Mutating a minibinder against antibiotic biosynthesis monooxygenase

The target is antibiotic biosynthesis monooxygenase: MIAVIFEVQIQPDQQTRYLTLAEELRPLLSHVAGFISIERFQSLATEGKMLSLSWWENEYAVLQWKNHVLHAKAQQEGRESIFDFYKISIAHITREYSFKKDKDNV

The starting binder is: SLEVMMLSRKIRTLERLRKIAEESGDHERALRLQEMVNSAKTSRAAVQMFEIAEARGMPLTPQQIYMMFGGFGDDDEEELEKAQQ

Folding the sequences together gives this model.
Amino acid sequence: MIAVIFEVQIQPDQQTRYLTLAEELRPLLSHVAGFISIERFQSLATEGKMLSLSWWENEYAVLQWKNHVLHAKAQQEGRESIFDFYKISIAHITREYSFKKDKDNV
Amino acid sequence: SLEVMMLSRKIRTLERLRKIAEESGDHERALRLQEMVNSAKTSRAAVQMFEIAEARGMPLTPQQIYMMFGGFGDDDEEELEKAQQ
């Protein structure tokens, strides 16, 4: 299982449009082979900085997703970035612990 | 769009063929057809994302689309190939 960590600071005038679009596209991810889930978080320390955490079955699934996107719109020119900063990290999970407190029936 | 419609028809056909193979006991063929269904669904999702982004007046590059939901950057692809050698 692979975690993909996307840290991004979106240009302020693009942030609302980007996030609105991202949520509209999100349901289509249920049709992407090997995709498990995604959640986005807002930085407490840096205003306007976000983190996207996505979970994938393996690295091959992530690479195939990239290839499908590139084939869907090949030769589209990359223009000026809408990001002030970004960083992508791809991690294999070596250990995982979890706890979920059951709610009392009080 | 015409491309989404063509992919949707392809998926339906592949799913019918997969069911026929499953029911006839040809499990190897059923697995291959399921992989083709999964690939066609992934391709359709990618096409739909570009079409929706364009319709919203925010056409994104391919890199921006796959990074939006997790993916390799250009440098990551090169590093992955090196790691496989």
């Amino acid at each position: 299982m692979i975690a993909v960590i996307f840290e991004v600071q979106i240009q302020p005038d693009q942030q609302t449009r980007y996030l609105t679009l991202a949520e509209e596209l999100r349901p289509l991810l249920s049709h992407v082979a090997g995709f498990i889930s995604i959640e986005r978080f807002q930085s407490l320390a840096t205003e306007g900085k976000m983190l996207s955490l996505s979970w994938w079955e393996n690295e091959y699934a992530v690479l195939q997703w990239k290839n499908h996107v590139l084939h869907a719109k090949a030769q589209q020119e990359g223009r000026e970035s809408i990001f002030d900063f970004y960083k992508i990290s791809i991690a294999h999970i070596t250990r995982e612990y979890s706890f979920k407190k059951d709610k009392d029936n009080v | 769009s015409l491309e989404v419609m063509m992919l949707s028809r392809k998926i339906r056909t592949l799913e019918r063929l997969r069911k026929i193979a499953e029911e006839s006991g040809d499990h190897e063929r059923a697995l291959r057809l399921q992989e083709m269904v999964n690939s066609a669904k992934t391709s359709r999702a990618a096409v739909q994302m570009f079409e929706i982004a364009e319709a919203r007046g925010m056409p994104l590059t391919p890199q921006q689309i796959y990074m939006m939901f997790g993916g390799f950057g250009d440098d990551d692809e090169e590093e992955l190939e090196k790691a496989q050698q």

All structures and binding outcomes here are computed predictions, not measurements.

Binder A46 rests on target W65 and V69, binder T61 on target G78, and binder M68 on target Y18 and A22. Would A46Y, T61N and M68Q improve the starting design? Probably not; predicted binding is far worse. The tyrosine meets target A72 instead, the asparagine hydrogen-bonds to target R79, and the glutamine keeps methionine's partners. Bulk at 46 or polarity at 68 may be responsible, but neither is isolated.

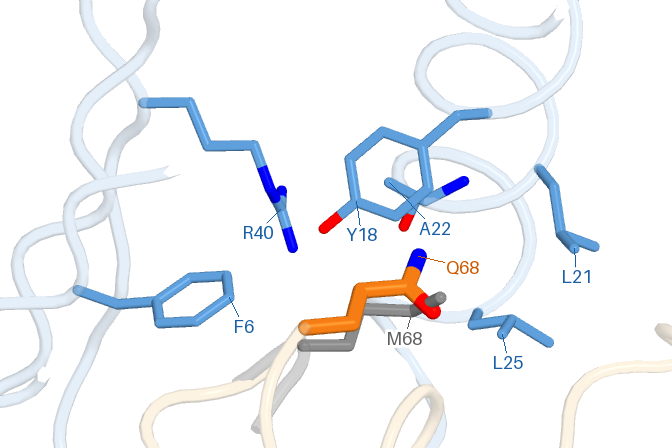
M68Q near target Y18, A22 and R40, with the old side chain gray, the new one orange and target residues blue. Throughout, dashed lines are the polar contacts of just the one model drawn; the text follows the consensus of the predictions, so the two can differ.

Binder T42 lies against target V32, W65 and H68. Is T42N affinity-enhancing, affinity-reducing or neutral? It is predicted to reduce affinity. Asparagine keeps a hydrogen bond to the backbone of target A33 but loses target W65, suggesting that threonine's methyl group suits this partly nonpolar spot.

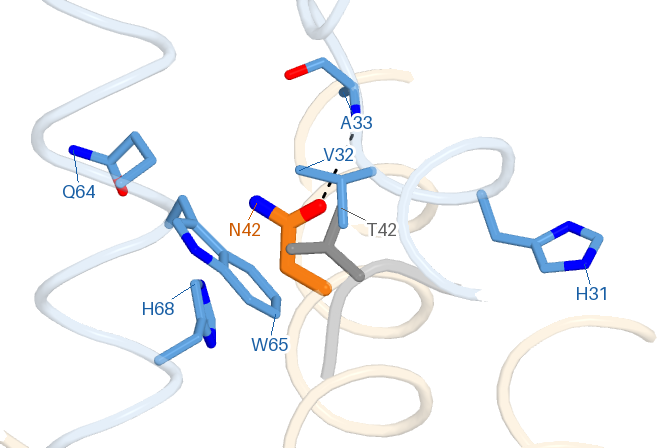
T42N near target V32, A33, W65 and H68.

Binder N38 grazes target A33, binder A45 grazes target L28, H31 and V32, and binder R56 forms a salt bridge with target E24. Do N38Q, A45T and R56L hurt binding? Yes, the model suggests so. The threonine adds packing against target L28, V32 and W65, but leucine cannot keep the salt bridge, a loss that may outweigh the gain.

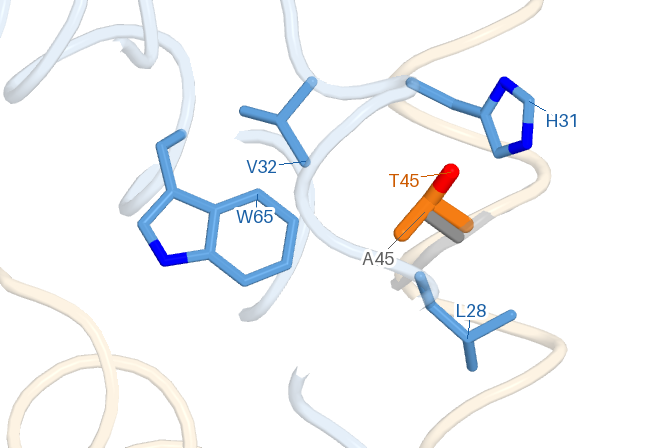
A45T near target L28, H31, V32 and W65.

Binder M68 touches target Y18 and A22, while binder G70 skims target V4, S54, W56 and W65. What happens with M68I and G70P? Predicted binding gets much weaker. Isoleucine keeps methionine's partners and proline meets target V4 and I38, but binder F69, between them, loses target A22 and I38. Stiffer neighbours may displace its ring.

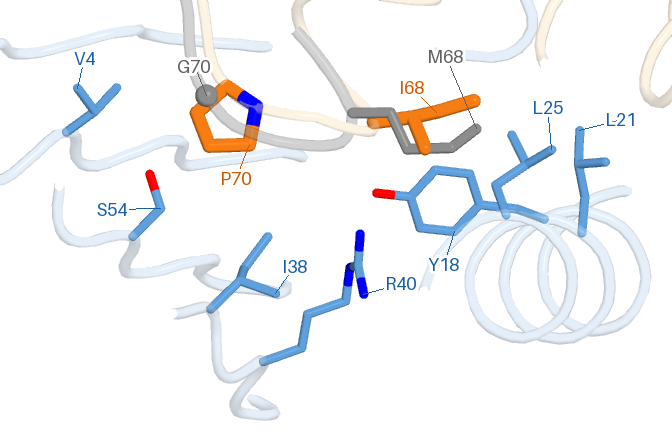
M68I and G70P near target V4, Y18, I38 and R40.

Binder S43 only brushes target H68. Following S43H, how does the binder compare with the start, still the best design so far? It is predicted to bind better, and S43H is kept. Histidine hydrogen-bonds to target H68 and nestles against it, H71 and A72, apparently filling space that serine cannot reach.

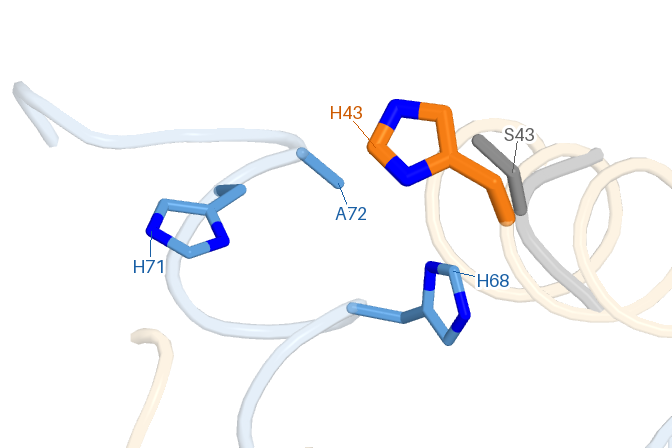
S43H near target H68, H71 and A72.

Binder P62 touches target L70, and binder F72 covers target E59, V62, L63 and I90. Would P62K and F72L make the binder better? Probably not; predicted binding looks unchanged, and neither is kept. Lysine still meets target L70 and leucine covers much of the same patch, so both may be adequate substitutes.

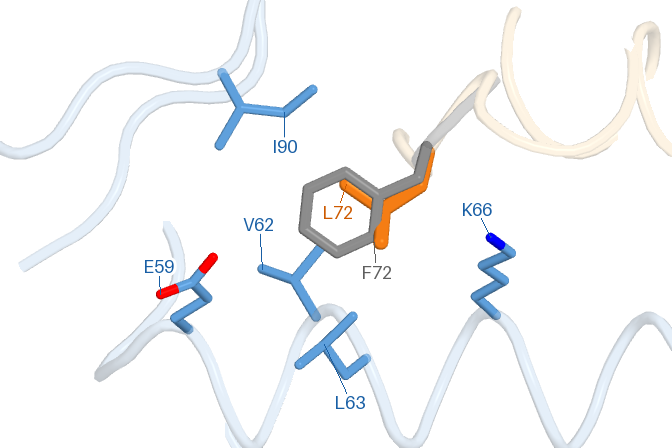
F72L near target V62, L63, K66 and I90.

The backbone of binder G70, in a loop, now hydrogen-bonds to target W65. Does G70P alone raise affinity, lower it or leave it be? Computed affinity falls sharply. Proline presses against target V4 and F6, and the hydrogen bond disappears. This loop probably needs glycine's small size or backbone freedom.

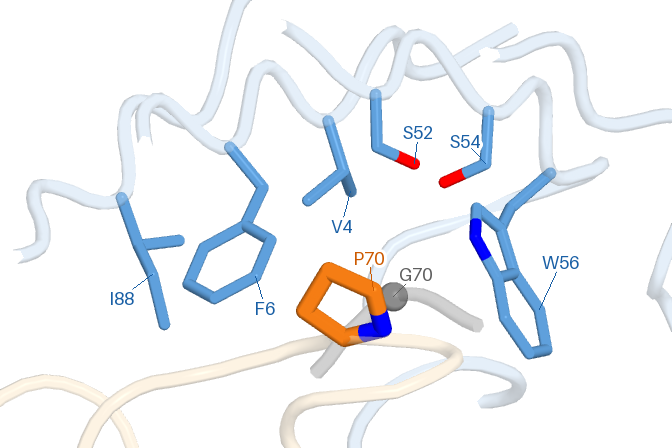
G70P near target V4, F6, S54 and W56.

Binder Q64 leans on target I82 and F83, and the backbone of binder G73 hydrogen-bonds to target K66. Do Q64E and G73E hurt binding? No, they are predicted to help, and both carry forward. Binder E64 keeps its packing, adding a salt bridge to target R79 and hydrogen bonds to target Y18 and I82. Binder E73 makes little contact, so position 64 is the likelier contributor, though untested alone.

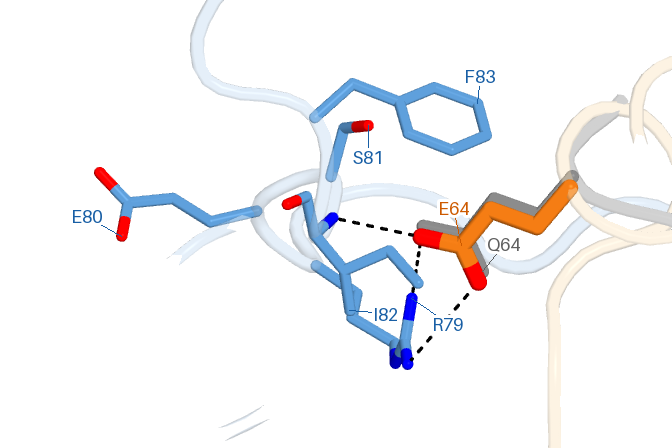
Q64E near target R79, I82 and F83.

Binder Q84, near the chain's end, has no lasting target contact. What happens with Q84L? Predicted binding is roughly unchanged, and the mutation is dropped. Leucine reaches target Y60, but this contact is perhaps too peripheral to matter.

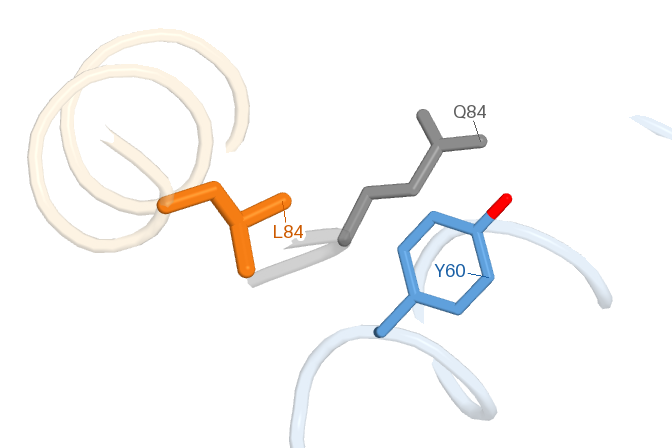
Q84L near target Y60, with the old binder laid onto the new pose.

Binder T42 sits against target V32, W65 and H68, and binder M68 against target Y18 and A22. Following T42N and M68L, how does the binder compare with the best design so far? It is expected to bind far worse. Asparagine again loses target W65, and binder H43 loses its hydrogen bond to target H68. Leucine keeps methionine's partners, leaving its share of the damage unclear.

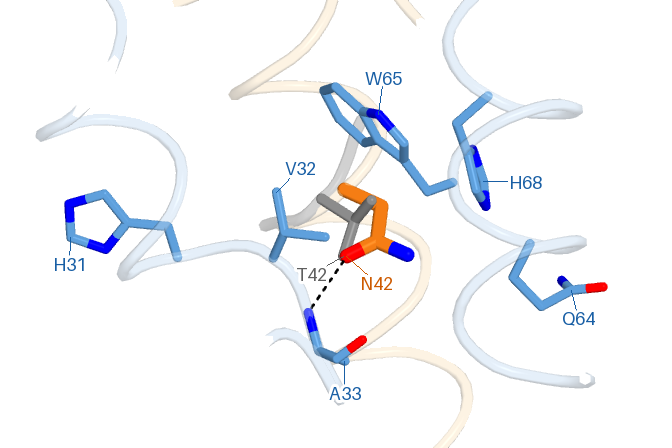
T42N near target H31, V32, W65 and H68.

Binder Y66 spreads across target W65, K66, V69 and L70. Would Y66D make the binder better? Probably not; modelled binding is worse. Aspartate adds a hydrogen bond to target W65 but loses target L70, and binder D74 loses its salt bridge to target K66. A broad ring seems to suit this surface better than a short, charged group.

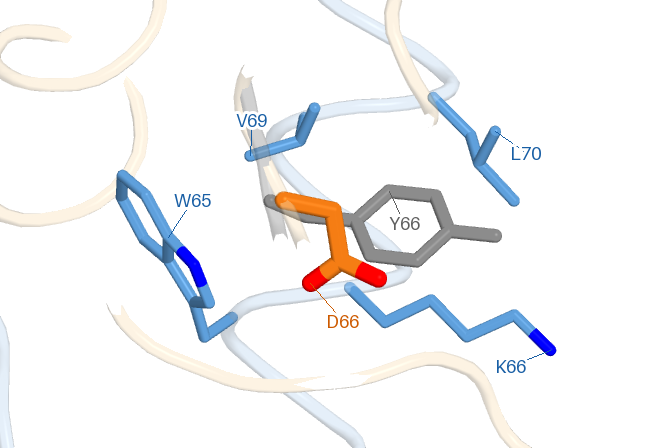
Y66D near target W65, K66, V69 and L70.

The backbone of binder P59 hydrogen-bonds to target R79, binder I65 touches target V69, and binder E73 grazes target K66 and Y86. Are P59D, I65L and E73D together affinity-enhancing, affinity-reducing or neutral? They are predicted to enhance affinity, and all are kept. Binder D59 forms salt bridges with target K73 and R79, binder L65 adds packing against target W65, and binder D73 hydrogen-bonds to target Y86. Charge pairing and closer fit could both contribute.

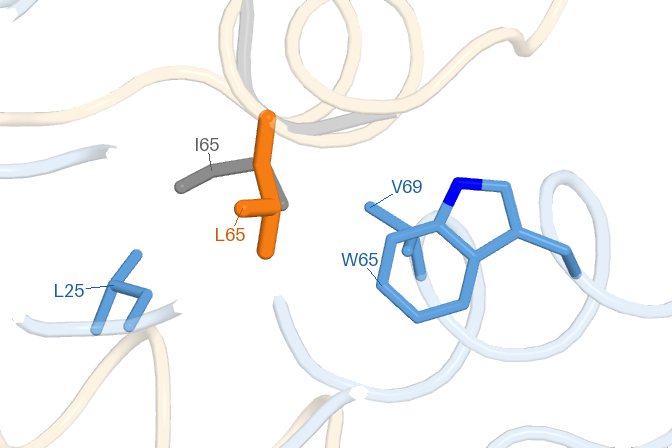
I65L near target L25, W65 and V69.

Binder L80, in the fourth helix, makes no stable target contact. Does L80K hurt binding? No, predicted binding is essentially unchanged, and leucine stays. Lysine finds no steady partner either, which probably explains the indifference.

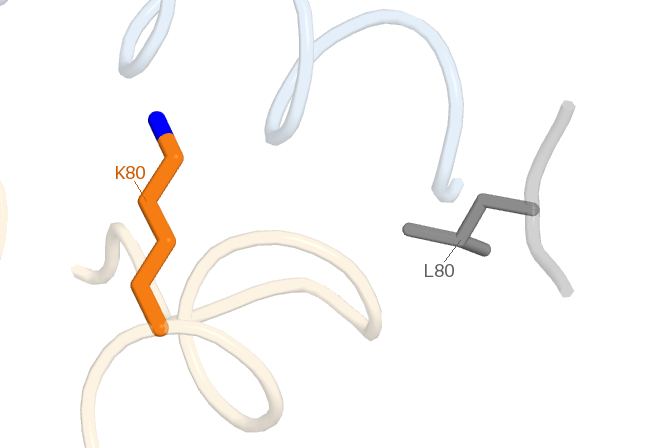
L80K, with the old binder laid onto the new pose and no target residue near enough to draw.

Binder Q48 rests against target L28. What happens with Q48A? Very little in the prediction, so glutamine stays. Alanine scarcely reaches target L28, suggesting that this contact is dispensable.

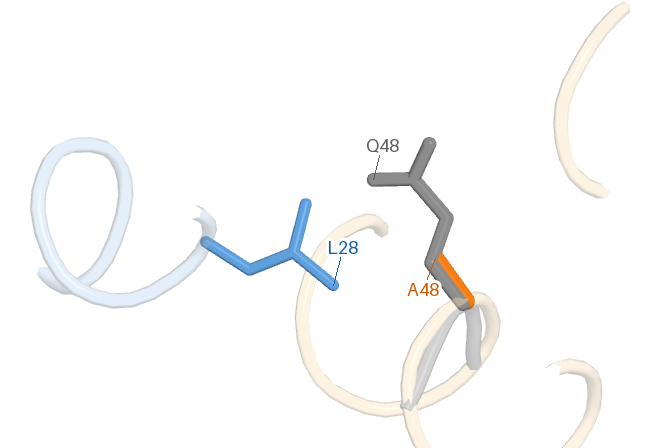
Q48A near target L28.

Binder E64 pairs with target R79, and binder F69 nests among target A22, L25, L29, I38 and W65. Following E64I and F69A, how does the binder compare with the best design so far? It is predicted to bind far worse, and its pose shifts. Isoleucine loses the salt bridge and moves to target W65 and V69, while alanine retains only target W65. Losing the charge pair and emptying the hydrophobic pocket may both matter.

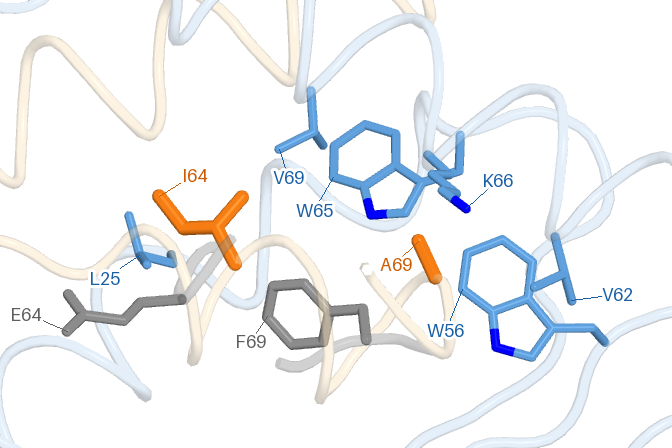
F69A and E64I near target L25, W65 and V69, with the old binder laid onto the new pose.

Binder L80 still lacks a steady target partner. Would L80F make the binder better? Probably not; computed binding looks the same, and the mutation is dropped. Even this larger ring makes no lasting contact, so the position likely lies outside the interface.

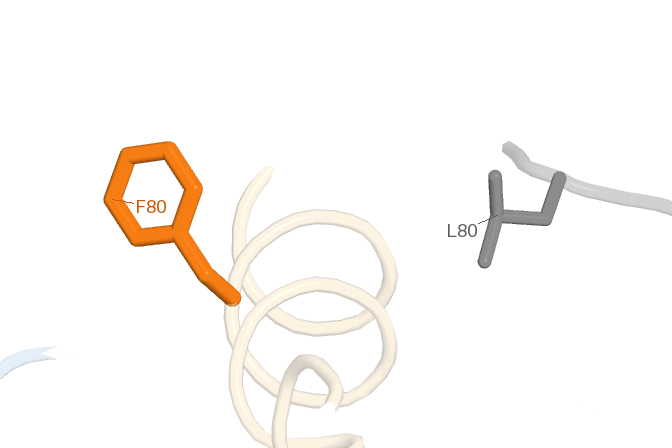
L80F, with the old binder laid onto the new pose and no target residue within drawing range.

Binder A46 touches target V69, and binder P62 lies against target L70, K73 and Q75. Do A46E and P62G raise affinity, lower it or leave it be? Predicted affinity drops steeply. Glutamate meets target H68 instead, binder H43 loses its hydrogen bond to that residue, and glycine gives up most of proline's packing. Crowding at 46 and a loosened third helix are both plausible causes.

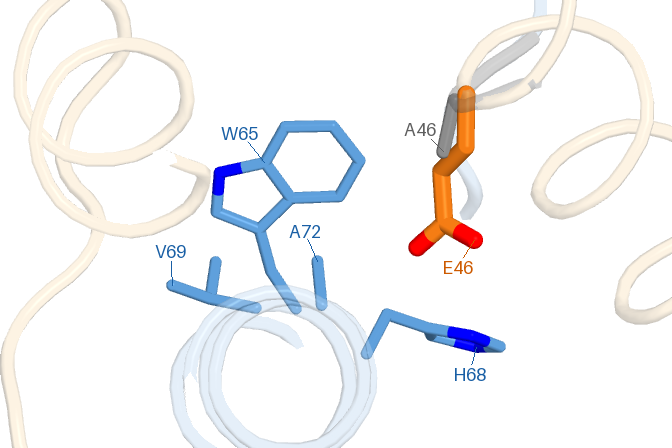
A46E near target W65, H68, V69 and A72.

Binder N38 brushes target H31 and A33, binder S39 hydrogen-bonds to target H68, and binder L80 has no steady partner. Do N38R, S39E and L80K hurt binding? No, predicted binding is about the same, and none is kept. Arginine forms a salt bridge with target E57 and glutamate still bonds to target H68. Losses elsewhere, including the bridge from binder D59 to target R79, may offset the gain.

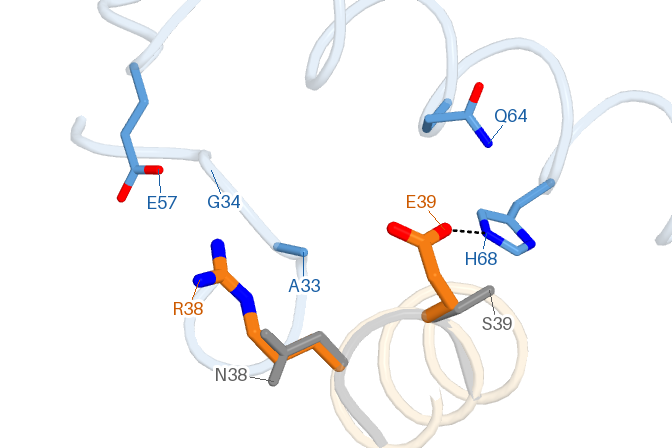
N38R and S39E near target A33, E57 and H68.

The best design across these steps carries S43H, P59D, Q64E, I65L and G73D, and is predicted to bind far better than the start, with a confidently modelled interface: SLEVMMLSRKIRTLERLRKIAEESGDHERALRLQEMVNSAKTHRAAVQMFEIAEARGMDLTPQELYMMFGGFDDDDEEELEKAQQ

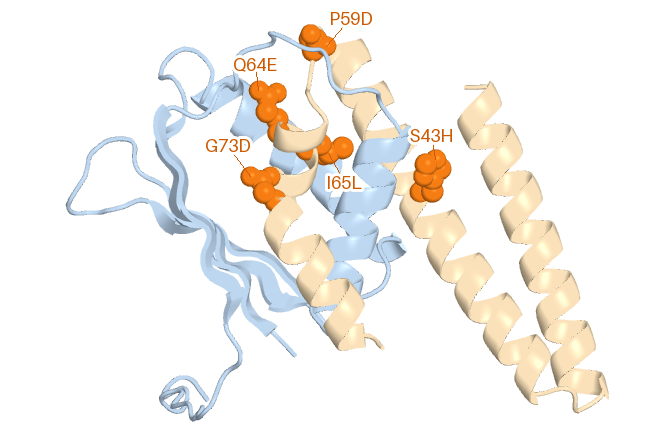
The final complex, with the target pale blue, the binder pale orange and side chains that differ from the start as orange spheres.

Against this target, the predictions favor a hydrophobic core bordered by polar partners. Binder F69 fills the pocket around target L25, L29 and I38, supported by an aromatic ring at binder 66 and nonpolar side chains at binder 49, 65, 67 and 68. Near target H68, the favored binder residues are threonine at 42, histidine at 43 and a small alanine at 46. Acidic side chains at binder 59 and 64 complement the basic patch of target K73 and R79, though each arrives with other mutations.

The predictions argue against proline at binder 70, asparagine at 42 and aspartate at 66. Enlarging binder A46, replacing binder M68 or shrinking binder F69 also looks risky, on the evidence of combined mutations only. The substitutions tried at binder 48, 80 and 84 make little predicted difference.